Mutating a minibinder against an IrrE N-terminal-like domain

The target is an IrrE N-terminal-like domain-containing protein from Corynebacterium aquilae, possibly just one domain of it. The site is mostly helical, with a hydrophobic patch next to a more polar, charged surface.

Target sequence: MAYSAGIRIIWHNGHARGYYDNERRVISLRNGMSDREARSTLAHELGHALHGDTPTPDPVLHARQERRANEFAARLLIDPAELAVAEAAYGADTFTLARELDVSPHLIDTFRATVRTR

Starting binder, 69 residues: SYFEALREARRILRRALGLSPEEEAAADFQEELERRERENPGWEPSEEDRQRQRELLRRKAEARKRARQ

This is the structural model for those sequences.
């Protein structure tokens, strides 16, 4: 897969939780995040890497880039069978499911809205 | 393909952040089921496959609960 070739993962201090630099083919993750936060952030940045995203001042394009990255992260981190087992055991509450699957809550919502409804 | 991108991303995640043994077992079985579906048009998991998958996911969930203690 061309997008994955030569991607380096580094760690930084600063404000941003993570970013993807398409020119350098680098994903950077902020030091000090929990395992859940780091996993969710890396999955999101891998979504940007898949699409070759670069920073944009256009809010419509920016929103599209973020949506696609979140959809990729949700598909990457959420196993449909695992979510179904968790829903059967604990109900449909997004926060509860996010804790059980150890992902950021917005990825549960993204998965239900995009991956499952198709 | 999008599927190949997901597979490679899973490999990158495992390498960068690691997986527990239970996480690894569940992920390996999921990849096997996806491989079978990809290589065999029309194939679907058997009830035995689905039971195995549910068992692996339960073990993963239990391990996660212990880690939160």

Helix 1 of the binder lies on the patch, which includes target Leu42, Leu46, Phe72 and Leu76. Helix 3 faces target Glu82, Tyr90 and Glu100. All structures and binding effects here are computed rather than measured, and they could be mistaken. Each candidate is made from, and compared with, the working design, meaning the best one so far.

The first candidate is Q53A, and predicted engagement of the target stays about the same. Binder Gln53, in helix 3, rests against target Ala81, while alanine makes no lasting contact. That contact seems dispensable, and the working design stays as it is.

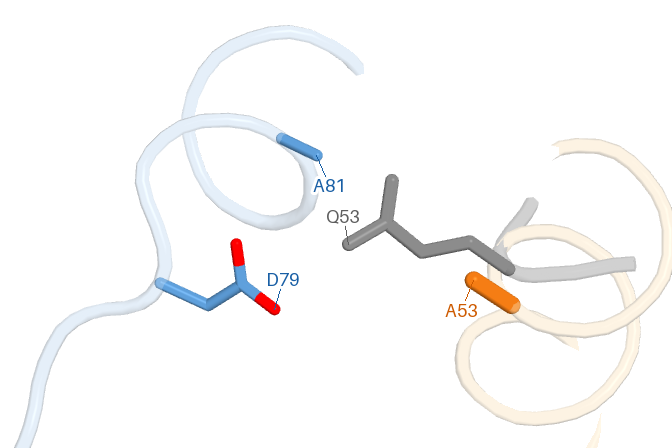
Q53A near target Asp79 and Ala81, with the old side chain gray, the new one orange and target residues blue. Each close-up shows one of several predicted models, with close polar atoms joined by dashes; the text counts only contacts that most of the models share.

For E4S+A5E+K60F+K65V, the predicted binding verdict is much worse. No reliable pose emerges. In the working design, binder Glu4 grazes target Met1, Ala5 sits against Tyr3, Lys60 forms a salt bridge with Glu82, and Lys65 hydrogen-bonds to Tyr90. Phenylalanine and valine cannot supply those polar interactions, though no one mutation can be blamed.

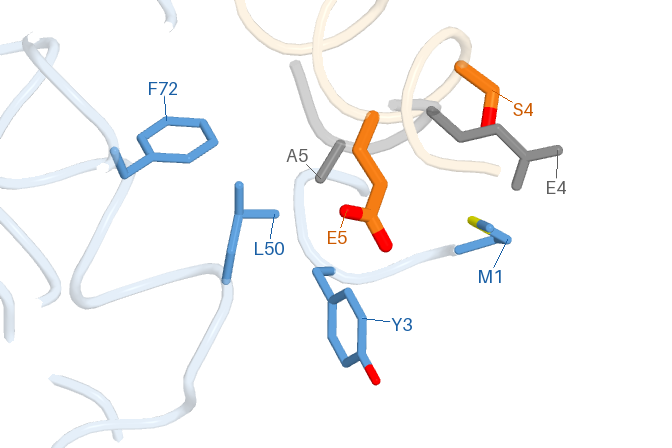
A5E and E4S with target Met1, Tyr3, Leu50 and Phe72.

L17A gives a loss in predicted affinity. Binder Leu17, in helix 1, nestles among target Trp11, Ala38, Arg39 and Leu42. Alanine is too short to keep hold of them, which likely leaves a hydrophobic surface uncovered. Leucine stays.

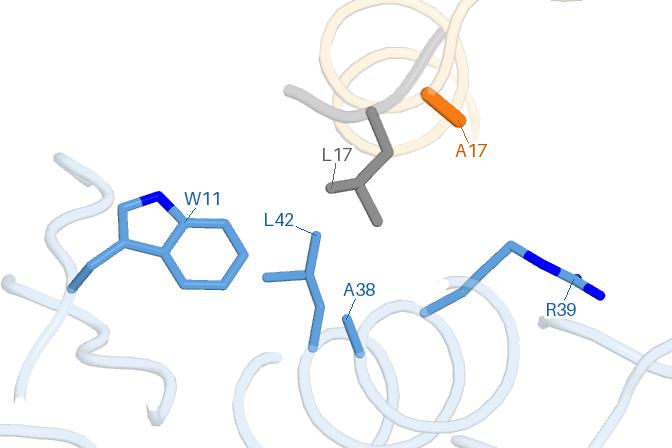
L17A with target Trp11, Ala38, Arg39 and Leu42.

Going by the prediction, L6M leaves binding about unchanged. Methionine in helix 1 lies against target Phe72, Arg75 and Leu76, just as leucine does, although binder Ala5 loses its packing against target Tyr3. One flexible hydrophobic side chain apparently substitutes for another, and the mutation is not kept.

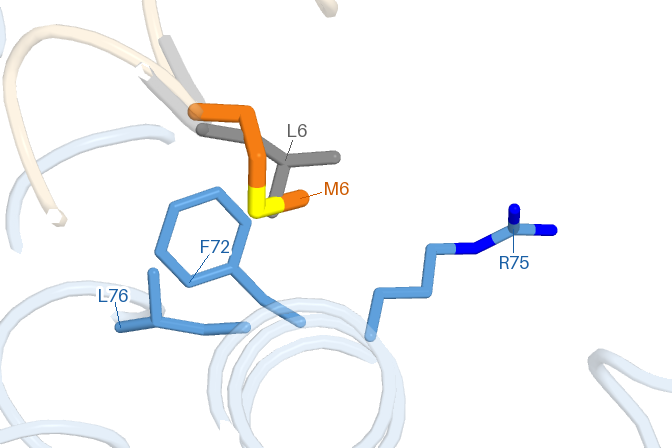
L6M with target Phe72, Arg75 and Leu76.

With R64L, predicted engagement falls sharply. Binder Arg64, in helix 3, makes a salt bridge with target Glu82, hydrogen-bonds to the Glu100 backbone and leans on Leu101 and Asp102. Leucine only brushes Asp102. A nonpolar side chain has neither the charge nor the hydrogen-bond donors that this acidic spot seems to need.

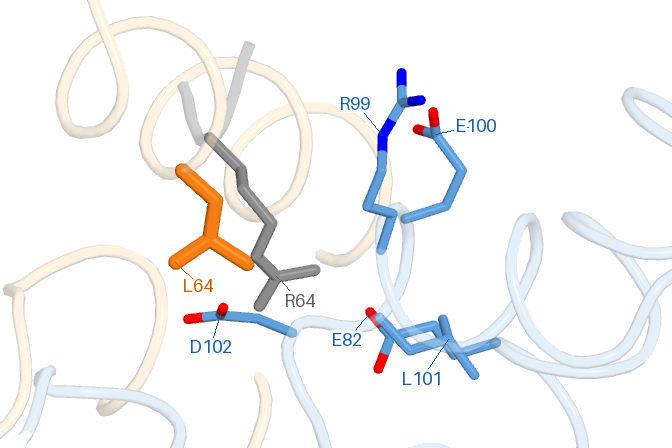
R64L with target Glu82, Arg99, Glu100, Leu101 and Asp102.

The computed verdict on A5K+L13R+R64Y+R68H is much worse, with no dependable pose. Binder Leu13 normally covers target Leu42 and Leu76, an awkward place for a charge. The candidate also gives up Arg64 and the Arg68 salt bridge to target Glu100, and puts a long lysine where Ala5 meets target Tyr3. Any of these could contribute.

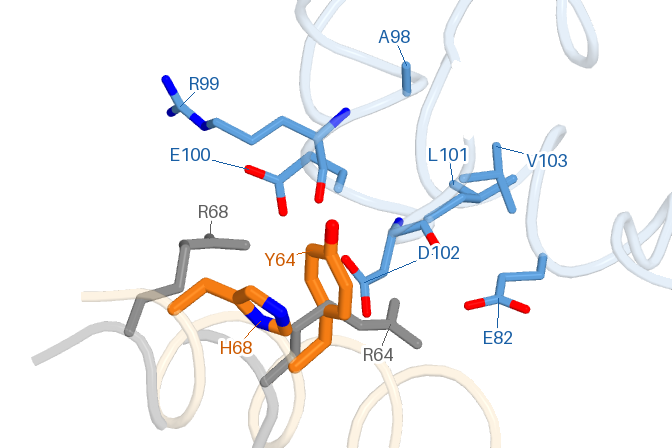
R64Y and R68H, laid onto the earlier design's pose, with target Glu82 and Ala98 through Val103.

E4D comes out roughly level in predicted affinity. Binder Glu4 only grazes target Met1, and the shorter aspartate has no stable contact. There seems to be little to lose here, and the working design is unchanged.

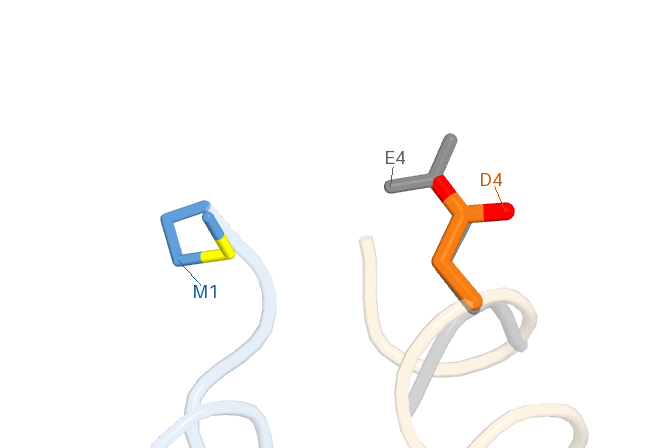
E4D with target Met1.

Y2H+L6V+Q30N+L57M is expected to weaken binding. Binder Tyr2 lies against target Leu50, Phe72 and Arg75, whereas histidine just skims Arg75, and Val6 only lightly touches the leucine's old partners. Asn30 in helix 2 gains a hydrogen bond to target Asp79, and Met57 keeps Glu82 while trading Ala81 for Asp79. Thinner packing at the start of helix 1 may outweigh the gains, but the mutations are not separated.

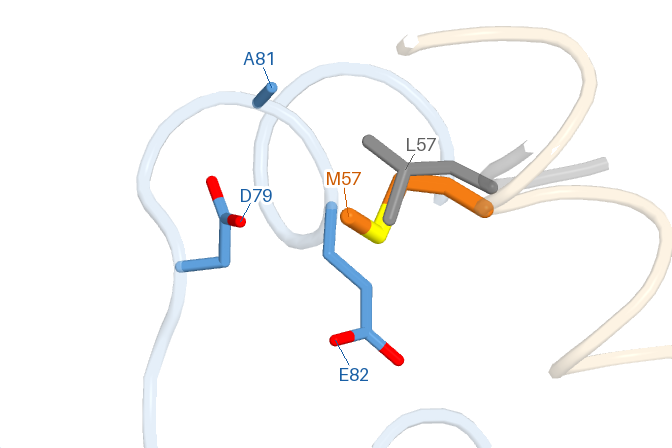
L57M with target Asp79, Ala81 and Glu82.

Predicted engagement drops with L13W. Tryptophan keeps the leucine's contacts with target Leu42 and Leu76, adds Arg39, Leu46 and Leu77, and hydrogen-bonds to the Arg39 backbone. Binder Glu23 also gains a salt bridge to Arg39. However, binder Ala5 and Glu8 lose their packing on target Tyr3 and Ser4. Perhaps the large ring disturbs how helix 1 sits, so more contact need not mean a better fit.

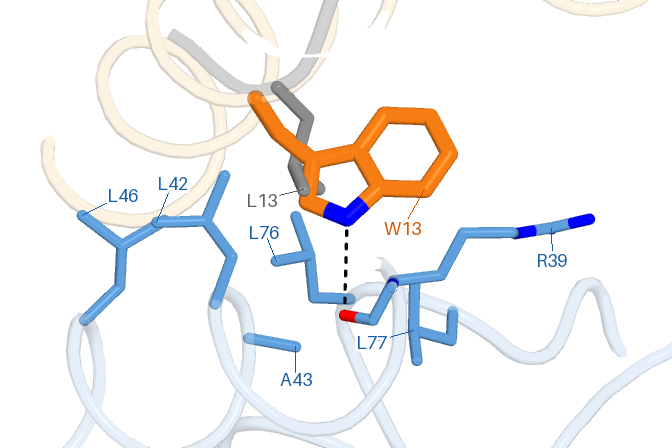
L13W with target Arg39, Leu42, Ala43, Leu46, Leu76 and Leu77.

For A5Y+A9D+L13F+R54Y, modelled binding is much worse. The binder shifts position, and its Tyr2 comes away from target Leu50, Phe72 and Arg75. Tyr5 loses target Tyr3, and Asp9 only brushes Leu50, where alanine fitted against Leu46, Phe72 and Leu76. Phe13 moves onto that area and Tyr54 finds target Val85, without making up the loss. A carboxylate facing the hydrophobic patch is a plausible culprit, though it is not tested alone.

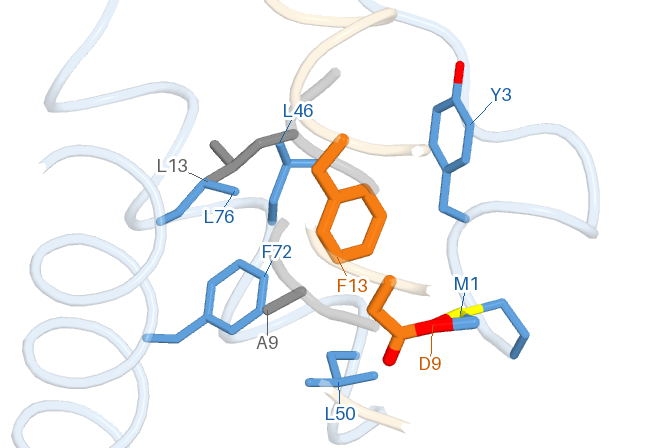
L13F and A9D, with the old binder laid onto the new pose, beside target Met1, Tyr3, Leu46, Leu50, Phe72 and Leu76.

I12F leaves predicted affinity about where it was. Binder Ile12 touches target Leu46, and phenylalanine extends that to Ser4, Ile7 and Ile9, while binder Glu8 moves from target Ser4 to Ala2. There appears to be room for a ring here but no clear reward, so isoleucine stays.

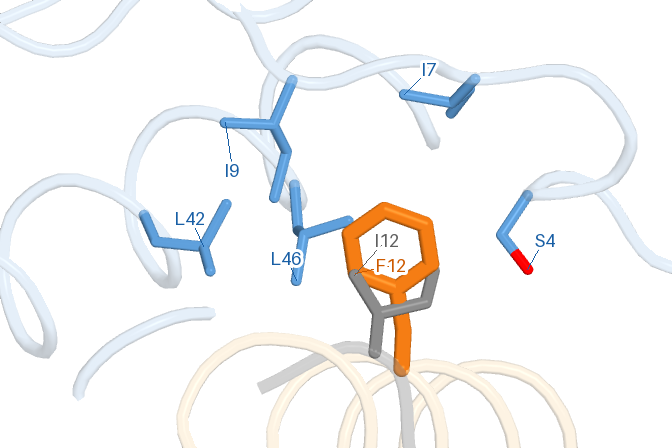
I12F with target Ser4, Ile7, Ile9, Leu42 and Leu46.

The prediction for R64N is weaker binding. Asparagine makes only glancing contact with target Glu82 and Glu100, and the arginine's salt bridge and backbone hydrogen bond are gone. Together with the leucine result, this suggests that polarity alone is not enough and that reach and positive charge matter.

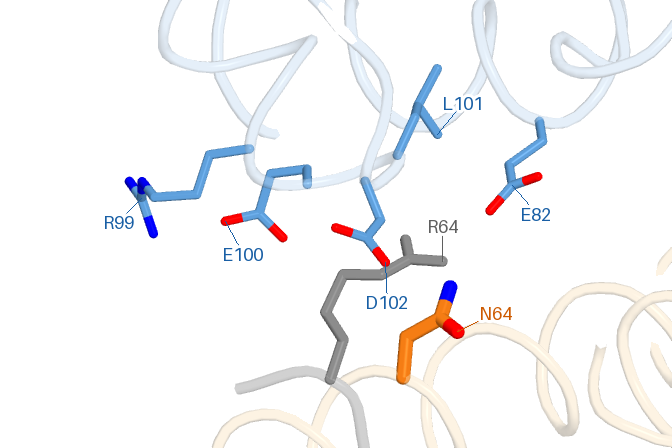
R64N with target Glu82, Arg99, Glu100, Leu101 and Asp102.

With K65R, predicted engagement strengthens. Arginine, in helix 3, keeps the lysine's hydrogen bond to target Tyr90 and adds a salt bridge to Glu100. Its broad guanidinium group can serve both partners at once, which probably explains the gain. This candidate becomes the working design.

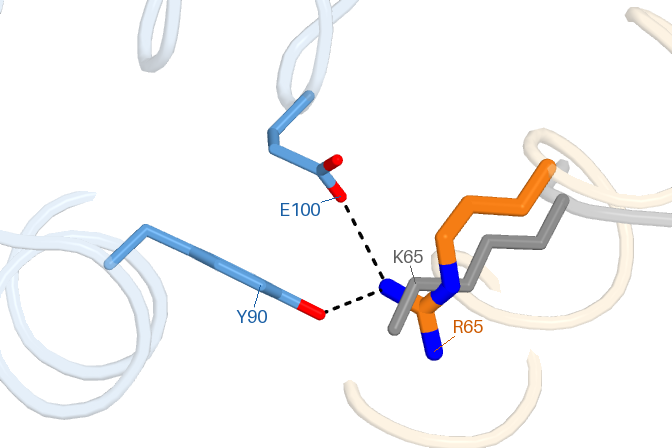
K65R with target Tyr90 and Glu100.

The computed verdict on R59E is essentially steady. Neither side chain at this helix 3 position has a lasting contact with the target, which is presumably why even a charge reversal matters so little. It is not carried forward.

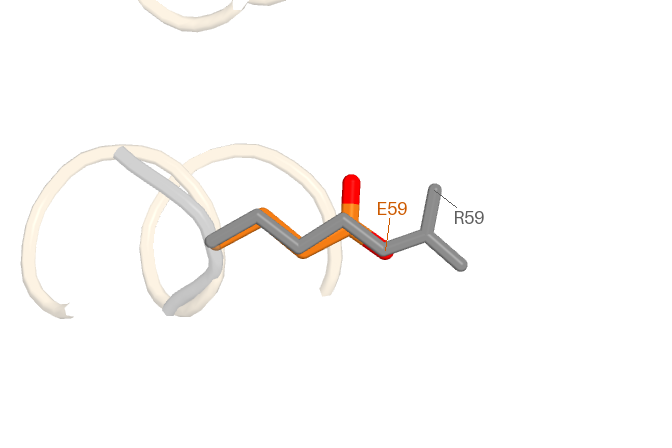
R59E, with no target residue close enough to draw.

R52L likewise gives about equal predicted affinity. This helix 3 position stays clear of the target as either arginine or leucine, and the working design still carries only K65R.

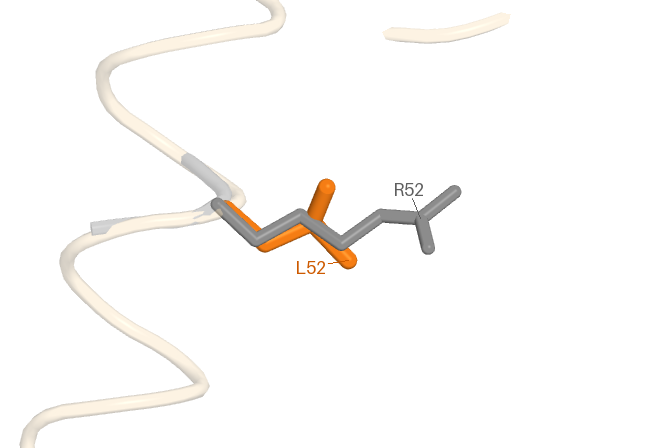
R52L, with no target residue near enough to show.

A5P+L17Y+Q53H+K60D is predicted to weaken binding severely. The binder finds no convincing pose. Proline can disrupt helix 1 where Ala5 now meets target Tyr3 and Leu50, and tyrosine may crowd the Leu17 niche beside target Trp11. Asp60 replaces the salt bridge to target Glu82 with a likely repulsion. Gln53 only grazes target Ala81, so it seems the least likely cause.

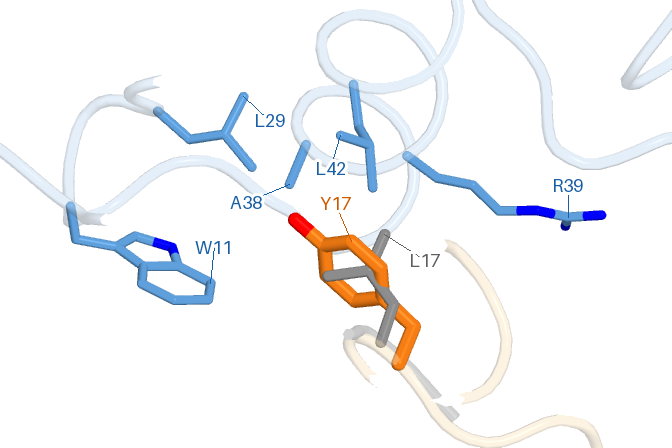
L17Y with target Trp11, Leu29, Ala38, Arg39 and Leu42.

Predicted engagement rises greatly with L6V+R38H+N40G+R52L. Val6 sits against target Phe72, Arg75 and Leu76, as leucine did. His38 in helix 2, Gly40 in a loop and Leu52 make no stable target contact, and neither did the residues they replace. What is new is that binder Arg10 hydrogen-bonds to the backbone of target Arg75 and Leu76, despite coming close to the positive charge of Arg75.

The smaller valine might let helix 1 settle differently, or the distant mutations might adjust the binder's fold. But L6V also appeared in a candidate that fared worse, and R52L did little alone, so no single mutation gets the credit. All four go into the working design.

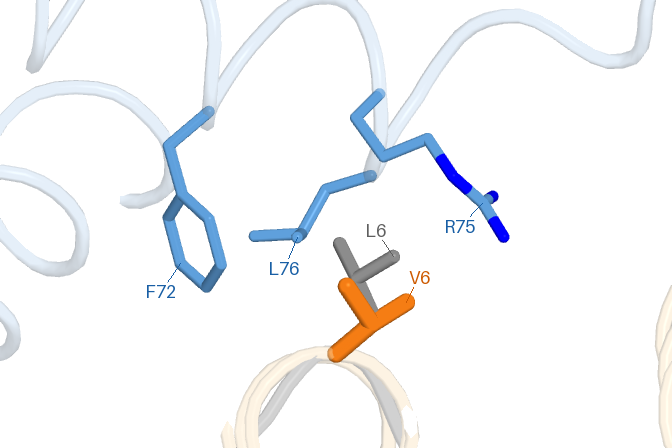
L6V with target Phe72, Arg75 and Leu76.

For V6P+E23A+E34D+L57K, the predicted verdict is much worse, and no trustworthy pose results. Proline may distort helix 1 where Val6 meets the patch. Asp34 shortens the side chain that forms a salt bridge with target Arg75, and Lys57 replaces a leucine lying on target Ala81 and Glu82. Ala23 removes a negative charge near target Asp102, but any benefit is hidden in the combination.

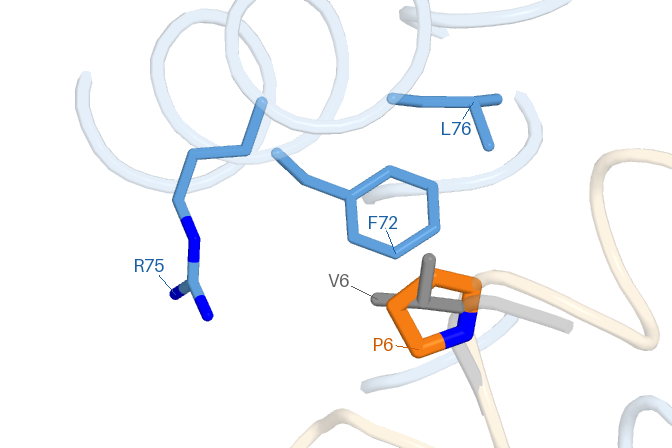
V6P with target Phe72, Arg75 and Leu76.

R10I brings a large loss in predicted affinity. This one mutation is enough to leave the binder without a reliable pose. Isoleucine could in principle pack against target Leu76, but its side chain cannot donate the arginine's hydrogen bonds to the backbone of Arg75 and Leu76. Those bonds probably help hold helix 1 in place, so Arg10 stays.

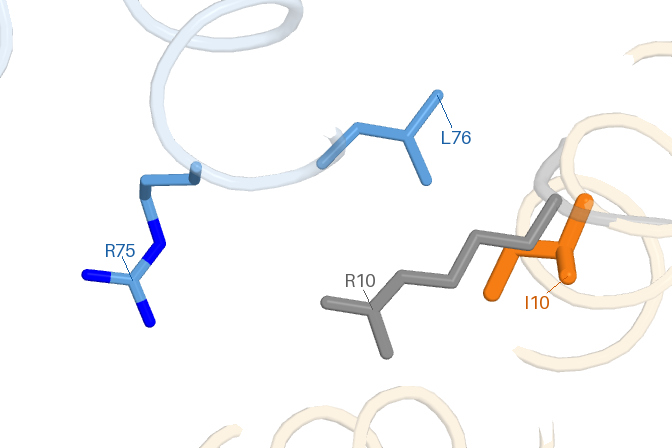
R10I with target Arg75 and Leu76.

The best design overall is therefore L6V+R38H+N40G+R52L+K65R. It is predicted to bind far better than the start, and its modelled interface is confident. Arg65 does not retain steady target contacts in this final model, so its earlier salt bridge may depend on context.

Final sequence: SYFEAVREARRILRRALGLSPEEEAAADFQEELERREHEGPGWEPSEEDRQLQRELLRRKAEARRRARQ

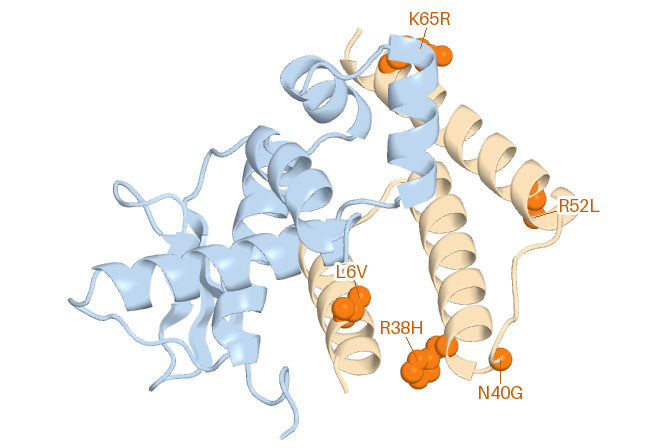
The final complex, with the target pale blue, the binder pale orange and the side chains that differ from the start as orange spheres.

For this target, the predictions favor a binder whose helix 1 covers the hydrophobic patch with well-fitted side chains. That means leucine at 13 against target Leu42 and Leu76, leucine at 17 beside Trp11, and a moderately sized hydrophobe at 6. Keeping Tyr2 and a small Ala9 against target Phe72 also looks sensible, although that evidence comes from combined mutations.

They also favor arginines that reach specific oxygen atoms: Arg10 for the backbone of target Arg75 and Leu76, and Arg64 for Glu82 and the Glu100 backbone. Arginine is preferred to lysine at 65, and Lys60 plausibly helps at Glu82. Binder positions 4, 12, 52, 53 and 59 tolerate the single mutations tried. Avoid replacing Arg10 or Arg64 with shorter, uncharged residues, trimming Leu17 or enlarging Leu13 to tryptophan. More tentatively, avoid prolines in helix 1 and charges pointing into the hydrophobic patch.